# Mutations in a minibinder designed against bacterial RsfS

The starting design is a 77-residue minibinder that rests its first two helices, and the loop between them, against the bacterial ribosomal silencing factor RsfS. All structures and binding outcomes described here are computational predictions, not measurements.

Target sequence: MKKKISLKAAISKKAMNISLLDLRGFSNFTDYFLIMSGSSDRHTQAIAQEILTKMKEHGYSPIGIEGFNQGHWILLDYGDLVIHIFFEPIRAYYDLEGLWIEVPRIDWQKLYSLKGED

Starting binder sequence: METEERRERRIEFLKNAFYRALADKGISYKSVFKSSGLSREEAVDVMIEVARDYAEENGLSDEELEEIIERIEEAAR

Predicted starting complex, target first:
């Protein structure tokens, strides 16, 4: 539910390079990382704001928001889902996907293409 | 499965990422911590080590370093 809502919101704001990592069995902090990029700090902020808005409309509020004002690396913590929105050069530096190279990747396009009844 | 290689990779990530967070005020300590996959105790130890190295390399005062350490502990709560 959270993954689908956040994906649709991100795509509506043209988020780039979307990756969905399944951390179950590899982390005690969360179940999923949803990672994406924006082309500027304003773009990352627009993506994040849309996700926050659409999630709130479905009754979900984040337990933590980091980095929103700067727009370099925005983290939206929804508990079992953590969303990372990077300005693209910052993403390349941290290489978060490389850190978690061993975890399964989920085909997010399949989740996005499902009918919106859930 | 956790291995020593995986743990070393997480420590290396945290050292590099936190050093950058000390230099770039737009990066949250909490984002770096939450992304690392290390335990709170281990992550705090690594981050403090990086903060001491950063302070020495950049000529920070004892007061500036103390503030950084307090922020590390707050981020790990």
């Amino acid at each position: 539910m959270k993954k689908k809502i956040s994906l649709k919101a991100a795509i509506s704001k043209k988020a780039m390079n979307i990756s969905l990592l399944d951390l179950r069995g590899f982390s005690n902090f969360t179940d999923y990382f949803l990672i994406m990029s924006g082309s500027s700090d304003r773009h990352t902020q627009a993506i994040a704001q849309e996700i926050l808005t659409k999630m709130k409309e479905h009754g979900y509020s984040p337990i933590g928001i980091e980095g929103f004002n700067q727009g370099h690396w925005i983290l939206l913590d929804y508990g079992d889902l953590v969303i990372h929105i990077f300005f693209e050069p910052i993403r390349a530096y941290y290489d978060l996907e490389g850190l978690w190279i061993e975890v399964p990747r989920i085909d997010w396009q399949k989740l996005y293409s499902l009918k919106g009844e859930d | 499965m956790e291995t020593e290689e995986r743990r070393e990779r997480r420590i290396e990530f945290l050292k590099n990422a936190f050093y950058r967070a000390l230099a770039d005020k737009g990066i949250s300590y909490k984002s770096v911590f939450k992304s690392s996959g290390l335990s709170r105790e281990e992550a705090v130890d690594v981050m403090i080590e990086v903060a001491r190295d950063y302070a020495e390399e950049n000529g920070l005062s004892d007061e500036e370093l103390e503030e950084i350490i307090e922020r590390i502990e707050e981020a790990a709560r």

Binder helix 1 lays F13, A17 and R20 across a largely hydrophobic surface formed by target Y93, Y94, L96 and L99, while its R6 and R9 form salt bridges with target E102. From the binder's loop, I27 touches target W73 and Y94, and S28 hydrogen-bonds to target E66. Helix 2 covers the target's strands, with binder S31 and S35 against target W73 and binder K34 paired with target D77. Every mutation is made in the binder and compared with the current lead, the best design up to that point.

## 1. A21S

A21S, in helix 1, leaves predicted binding about the same. Alanine and serine both only graze target Y94, so the added hydroxyl appears to be tolerated without finding a use. The starting design remains the current lead.

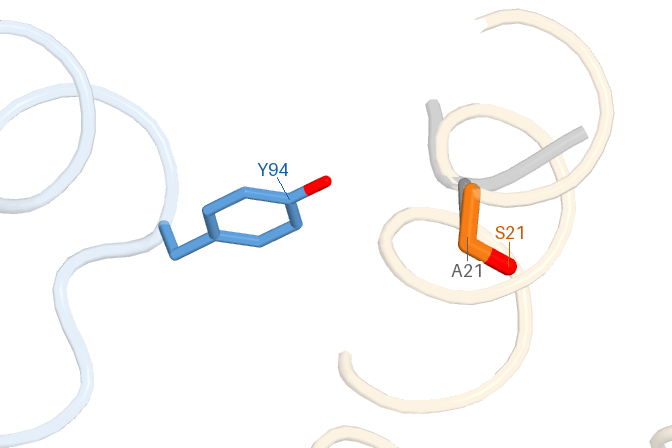
A21S beside target Y94, with the old side chain in gray, the new one in orange and the target in blue. Each close-up shows one of several predicted models, with close polar atoms joined by dashes; only those that persist from model to model count as bonds in the text.

## 2. G26Y

The loop mutation G26Y makes no appreciable difference to predicted binding and is not kept. Tyrosine rests against target Q70 and H72, which glycine hardly reaches, and binder R20 gains a hydrogen bond to target Y93. However, binder F13 loses its contact with target Y94, which may offset these additions.

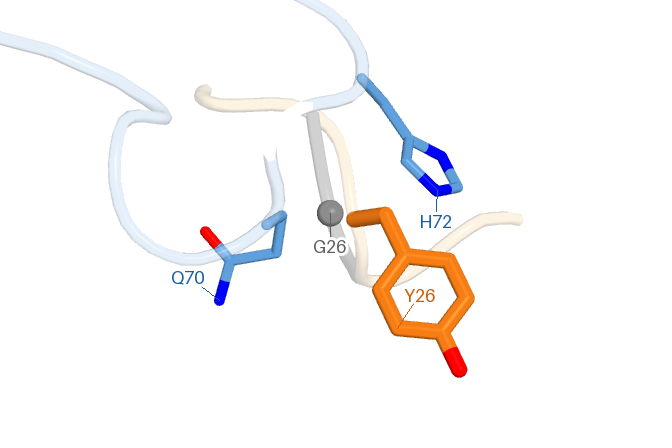
G26Y with target Q70 and H72.

## 3. R9F

With R9F in helix 1, predicted binding is weaker. Arginine forms a salt bridge with target E102 and a hydrogen bond to the backbone of target L99. Phenylalanine can make neither and simply leans on L99, apparently a poor exchange for two polar interactions. R9 stays.

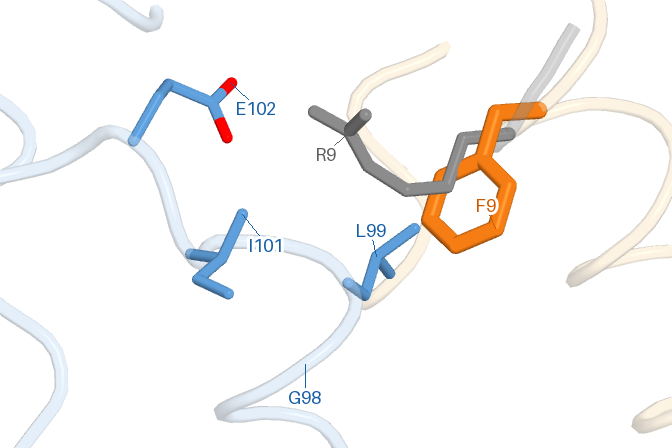
R9F with target G98, L99, I101 and E102.

## 4. S35A

S35A, in helix 2, produces a large predicted gain and becomes the current lead. The contacts do not explain it: both residues sit against target W73 and L96 and hydrogen-bond through their backbone to target W100. Plausibly, alanine avoids the cost of burying a hydroxyl among nonpolar groups, and it also favors a helix more than serine does.

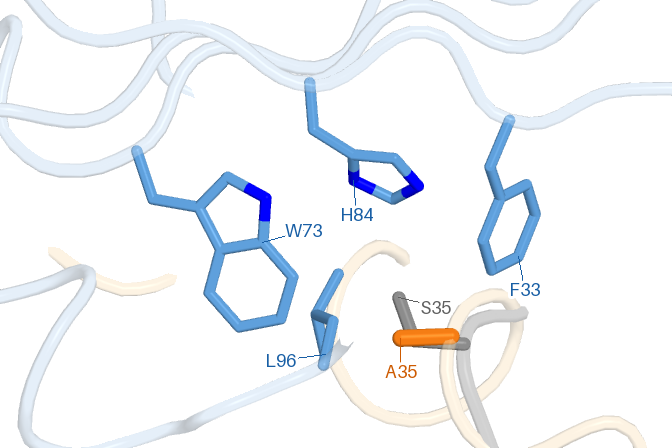
S35A among target F33, W73, H84 and L96.

## 5. R10L

Predicted binding is essentially unchanged by R10L in helix 1. Leucine preserves the contacts with target L99 and W100 but gives up a hydrogen bond that arginine makes in the current lead to the backbone of target F26. That bond seems dispensable, although nothing is gained by replacing it, and R10 is retained.

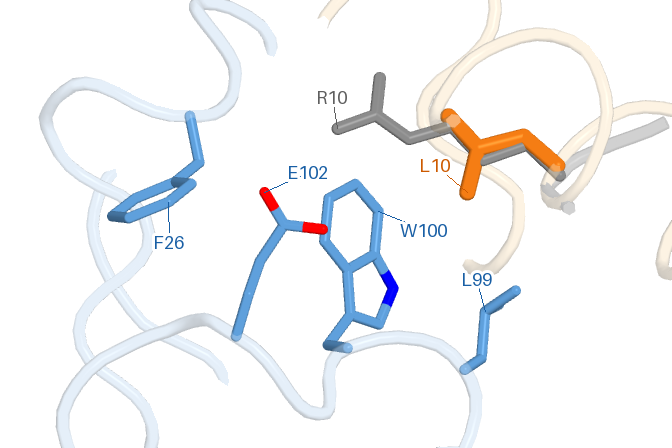
R10L with target F26, L99, W100 and E102.

## 6. F13L and S28R

Combining F13L in helix 1 with S28R in the loop causes a large predicted loss, and neither is kept. The variant cannot be placed reliably on the target, so its contacts are unknown. In the current lead, binder F13 touches target Y94, L96 and L99, and binder S28 hydrogen-bonds to target E66. Leucine may underfill the first site and arginine may crowd the second, but the trial cannot separate their effects.

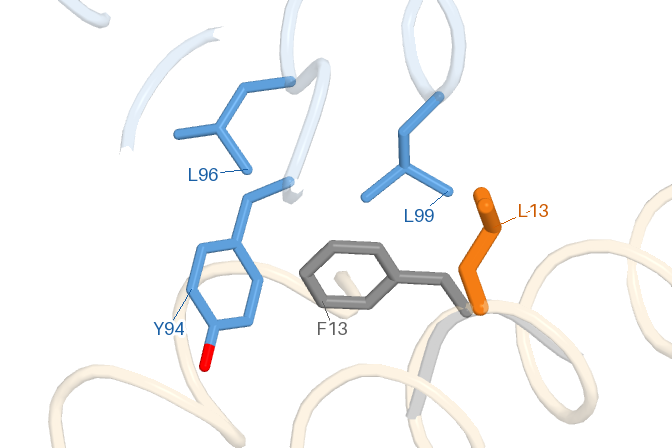
F13L with target Y94, L96 and L99, with the variant superimposed on the earlier design's pose.

## 7. A21G

A21G makes predicted binding much weaker and is discarded. Glycine brushes target Y94 just as alanine does, so the contacts offer no explanation. A likely cause lies within the binder, where a flexible glycine could destabilize helix 1 near the loop.

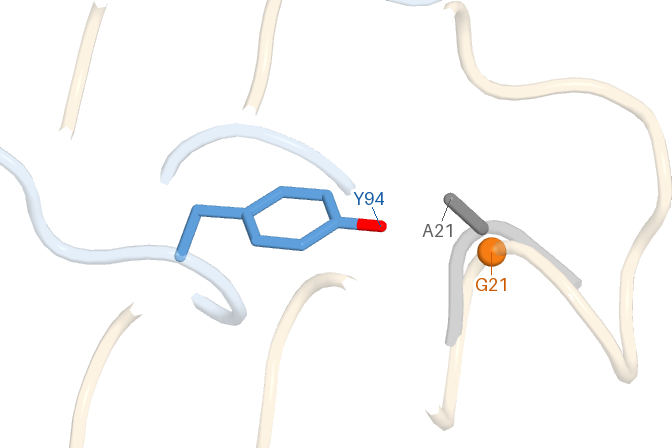
A21G beside target Y94.

## 8. I27S

A predicted loss follows the loop mutation I27S. Isoleucine lies against the aromatic rings of target W73 and Y94, whereas the small, polar serine makes no consistent contact. The position appears to need enough hydrophobic bulk to span the two rings, and I27 stays.

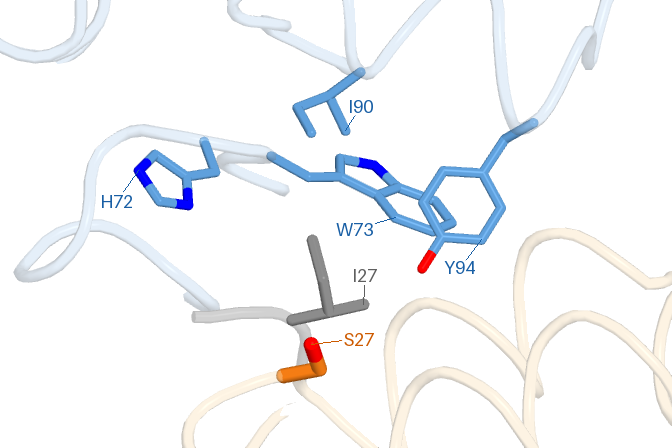
I27S with target H72, W73, I90 and Y94.

## 9. F13M

F13M, in helix 1, brings a large predicted loss. Methionine touches target G98 and L99 but no longer engages Y94 or L96. Binder R9 and R10 also lose their hydrogen bonds to the target backbone, and binder R6 leaves target F26, though binder R20 gains a bond to the backbone of target Y93. This suggests that the aromatic ring helps seat the whole helix in a way a flexible chain cannot. The mutation is dropped.

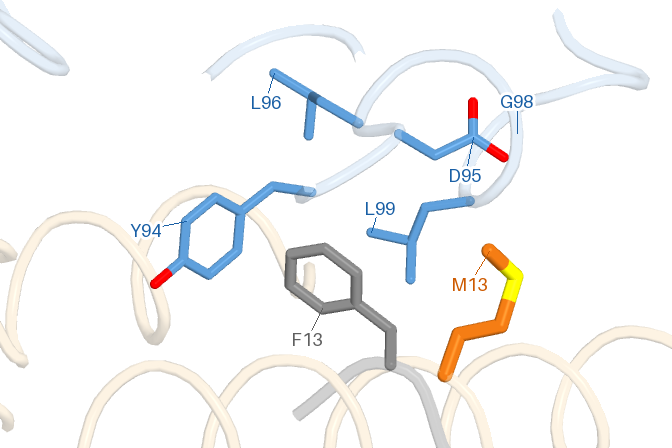
F13M with target Y94, D95, L96, G98 and L99.

## 10. A21Y

Predicted binding is far weaker with A21Y, so alanine remains. Despite its size, tyrosine finds no lasting contact with the target, and binder R10 loses its hydrogen bond to the backbone of target F26. Taken with the serine and glycine trials, this suggests that position 21 needs a small side chain to support the local structure and has little room for a ring.

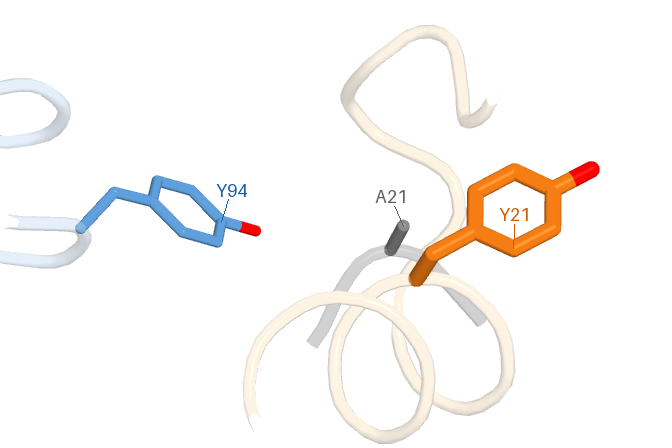
A21Y beside target Y94.

## 11. K34I

K34I, in helix 2, makes predicted binding stronger and joins S35A in the current lead. Lysine touches target L75 and forms a salt bridge with target D77. Isoleucine gives up the bridge, keeps L75 and adds target F29 and V82. A branched hydrophobic side chain seems to suit this patch better than a charge, perhaps because a salt bridge must compete with water.

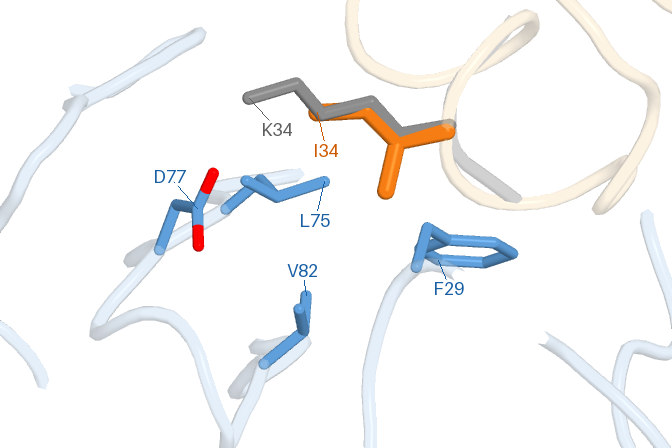
K34I with target F29, L75, D77 and V82.

## 12. G37D

G37D, in the loop after helix 2, results in a predicted loss and is set aside. Glycine only skims target F29 and W100, while aspartate contacts both and hydrogen-bonds to target S27. Yet binder A35 loses its contact with target L96 and its backbone hydrogen bond to target W100. The new interactions probably come at the expense of better ones nearby.

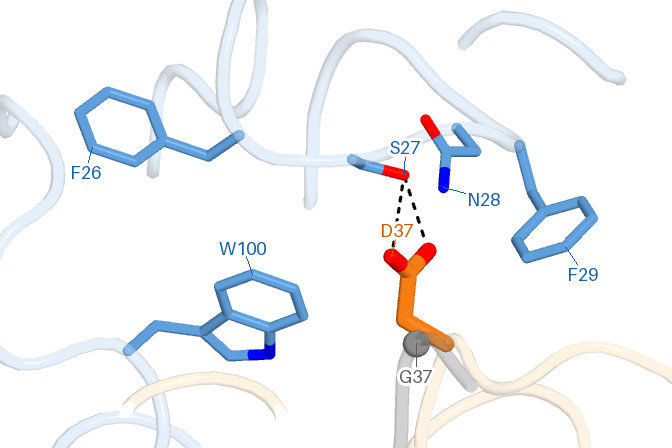
G37D with target F26, S27, N28, F29 and W100.

## 13. K30L

With K30L in helix 2, predicted binding is much weaker. Lysine lies against target E66, whereas leucine touches target F29 and the binder adopts a different pose. A positive charge near the glutamate may help orient the helix, and a hydrophobic replacement may encourage a competing placement. K30 is kept.

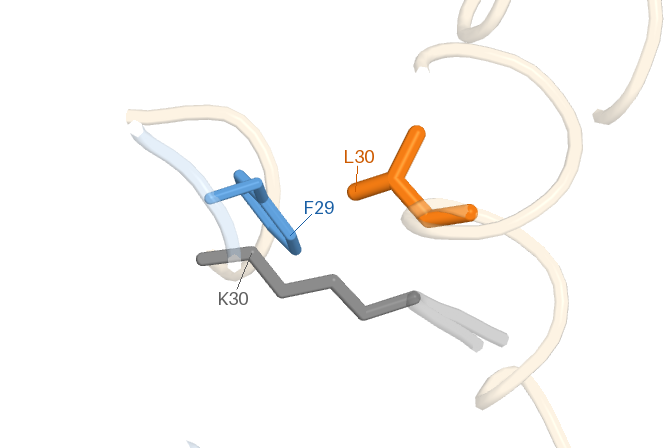
K30L with target F29, with the earlier binder superimposed on the new pose.

## 14. R6K and A17E

The helix 1 pair R6K and A17E gives a large predicted loss and is not carried forward. Lysine at position 6 touches target E102, as arginine does. Glutamate at position 17 keeps alanine's contact with target Y94 and hydrogen-bonds to target Y93, as binder R20 now does too. Binder F33 also reaches target F29, but binder I27 comes away from target W73 and Y94, and binder S31 from target L75. Losing this central packing plausibly outweighs the additions, although neither mutation can be blamed individually.

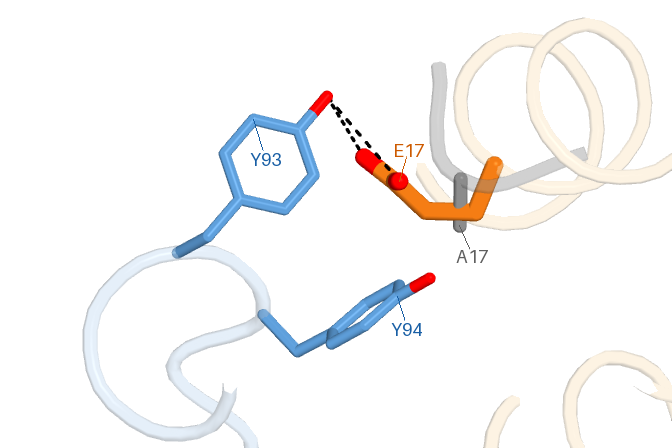
A17E with target Y93 and Y94.

## 15. F13W and N16R

Together, F13W and N16R in helix 1 yield a predicted gain, and both enter the current lead. Tryptophan retains the contacts with target Y94, L96 and L99 and adds a hydrogen bond to the Y94 backbone, which its indole NH can donate. Position 16 makes only glancing contact with target Y93 as either asparagine or arginine. The visible change is at position 13, but without single variants the gain belongs to the pair.

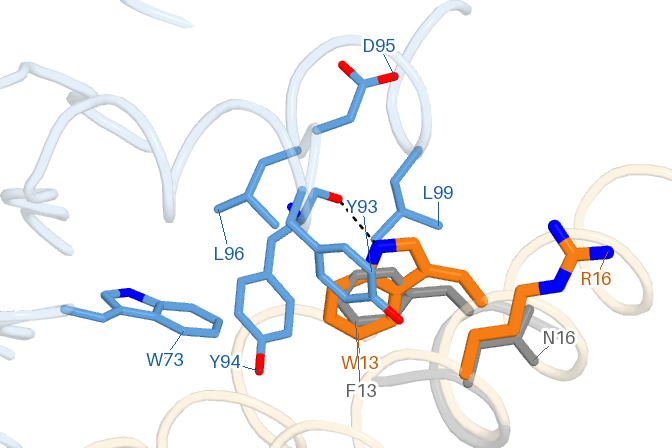
F13W and N16R with target W73, Y93, Y94, D95, L96 and L99.

## 16. R10Q

R10Q, in helix 1, has little effect on predicted binding and is not adopted. In the current lead, arginine touches target L99 and W100 and forms a salt bridge with target E102. Glutamine keeps only L99, which binder R9 now also leans on. As with leucine, the result suggests that position 10 is tolerant, perhaps because neighboring arginines already engage E102.

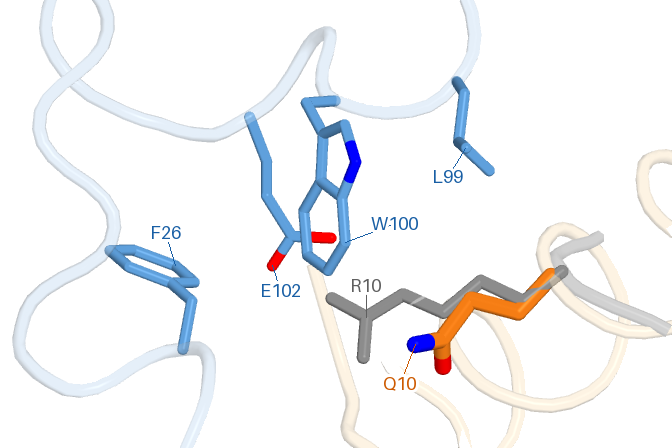
R10Q with target F26, L99, W100 and E102.

## The resulting design and the target's preferences

The best design carries F13W, N16R, K34I and S35A. Its predicted binding is much stronger than that of the starting design, and its interface is modelled with confidence.

Final binder sequence: METEERRERRIEWLKRAFYRALADKGISYKSVFIASGLSREEAVDVMIEVARDYAEENGLSDEELEEIIERIEEAAR

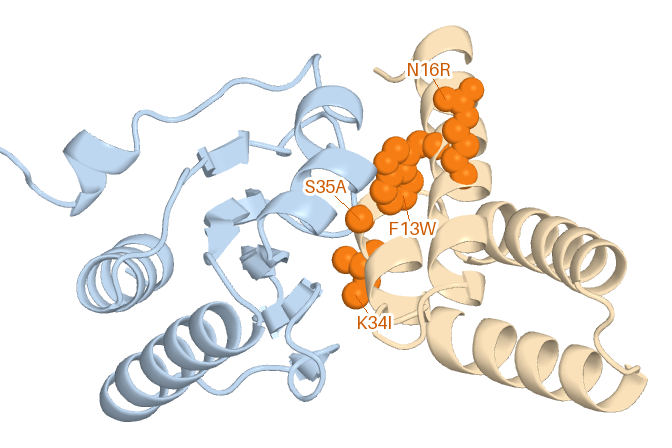
The final complex, with the target in pale blue, the binder in pale orange and side chains that differ from the start as orange spheres.

The predictions favor a binder that closely covers the hydrophobic surface formed by target W73, L75, V82, Y94, L96 and L99. On this scaffold, that means an aromatic residue at position 13, branched hydrophobic residues at 27 and 34, and alanine rather than serine at 35. Binder position 21 fares best with a small side chain, either alanine or serine.

Around that center, the predictions favor polar partners for the target's glutamates: binder R9, alongside R6, at target E102, and binder K30, alongside S28, at target E66. Binder positions 10 and 26 accept the substitutions tried without benefit.

The changes to avoid in the binder are glycine or a bulky ring at 21, methionine at 13, a small polar residue at 27, aspartate at 37, and hydrophobic replacements for R9 or K30. The pairs F13L with S28R and R6K with A17E are also disfavored. Across these trials, extra hydrogen bonds at the rim do not improve predicted binding when packing at the center is lost.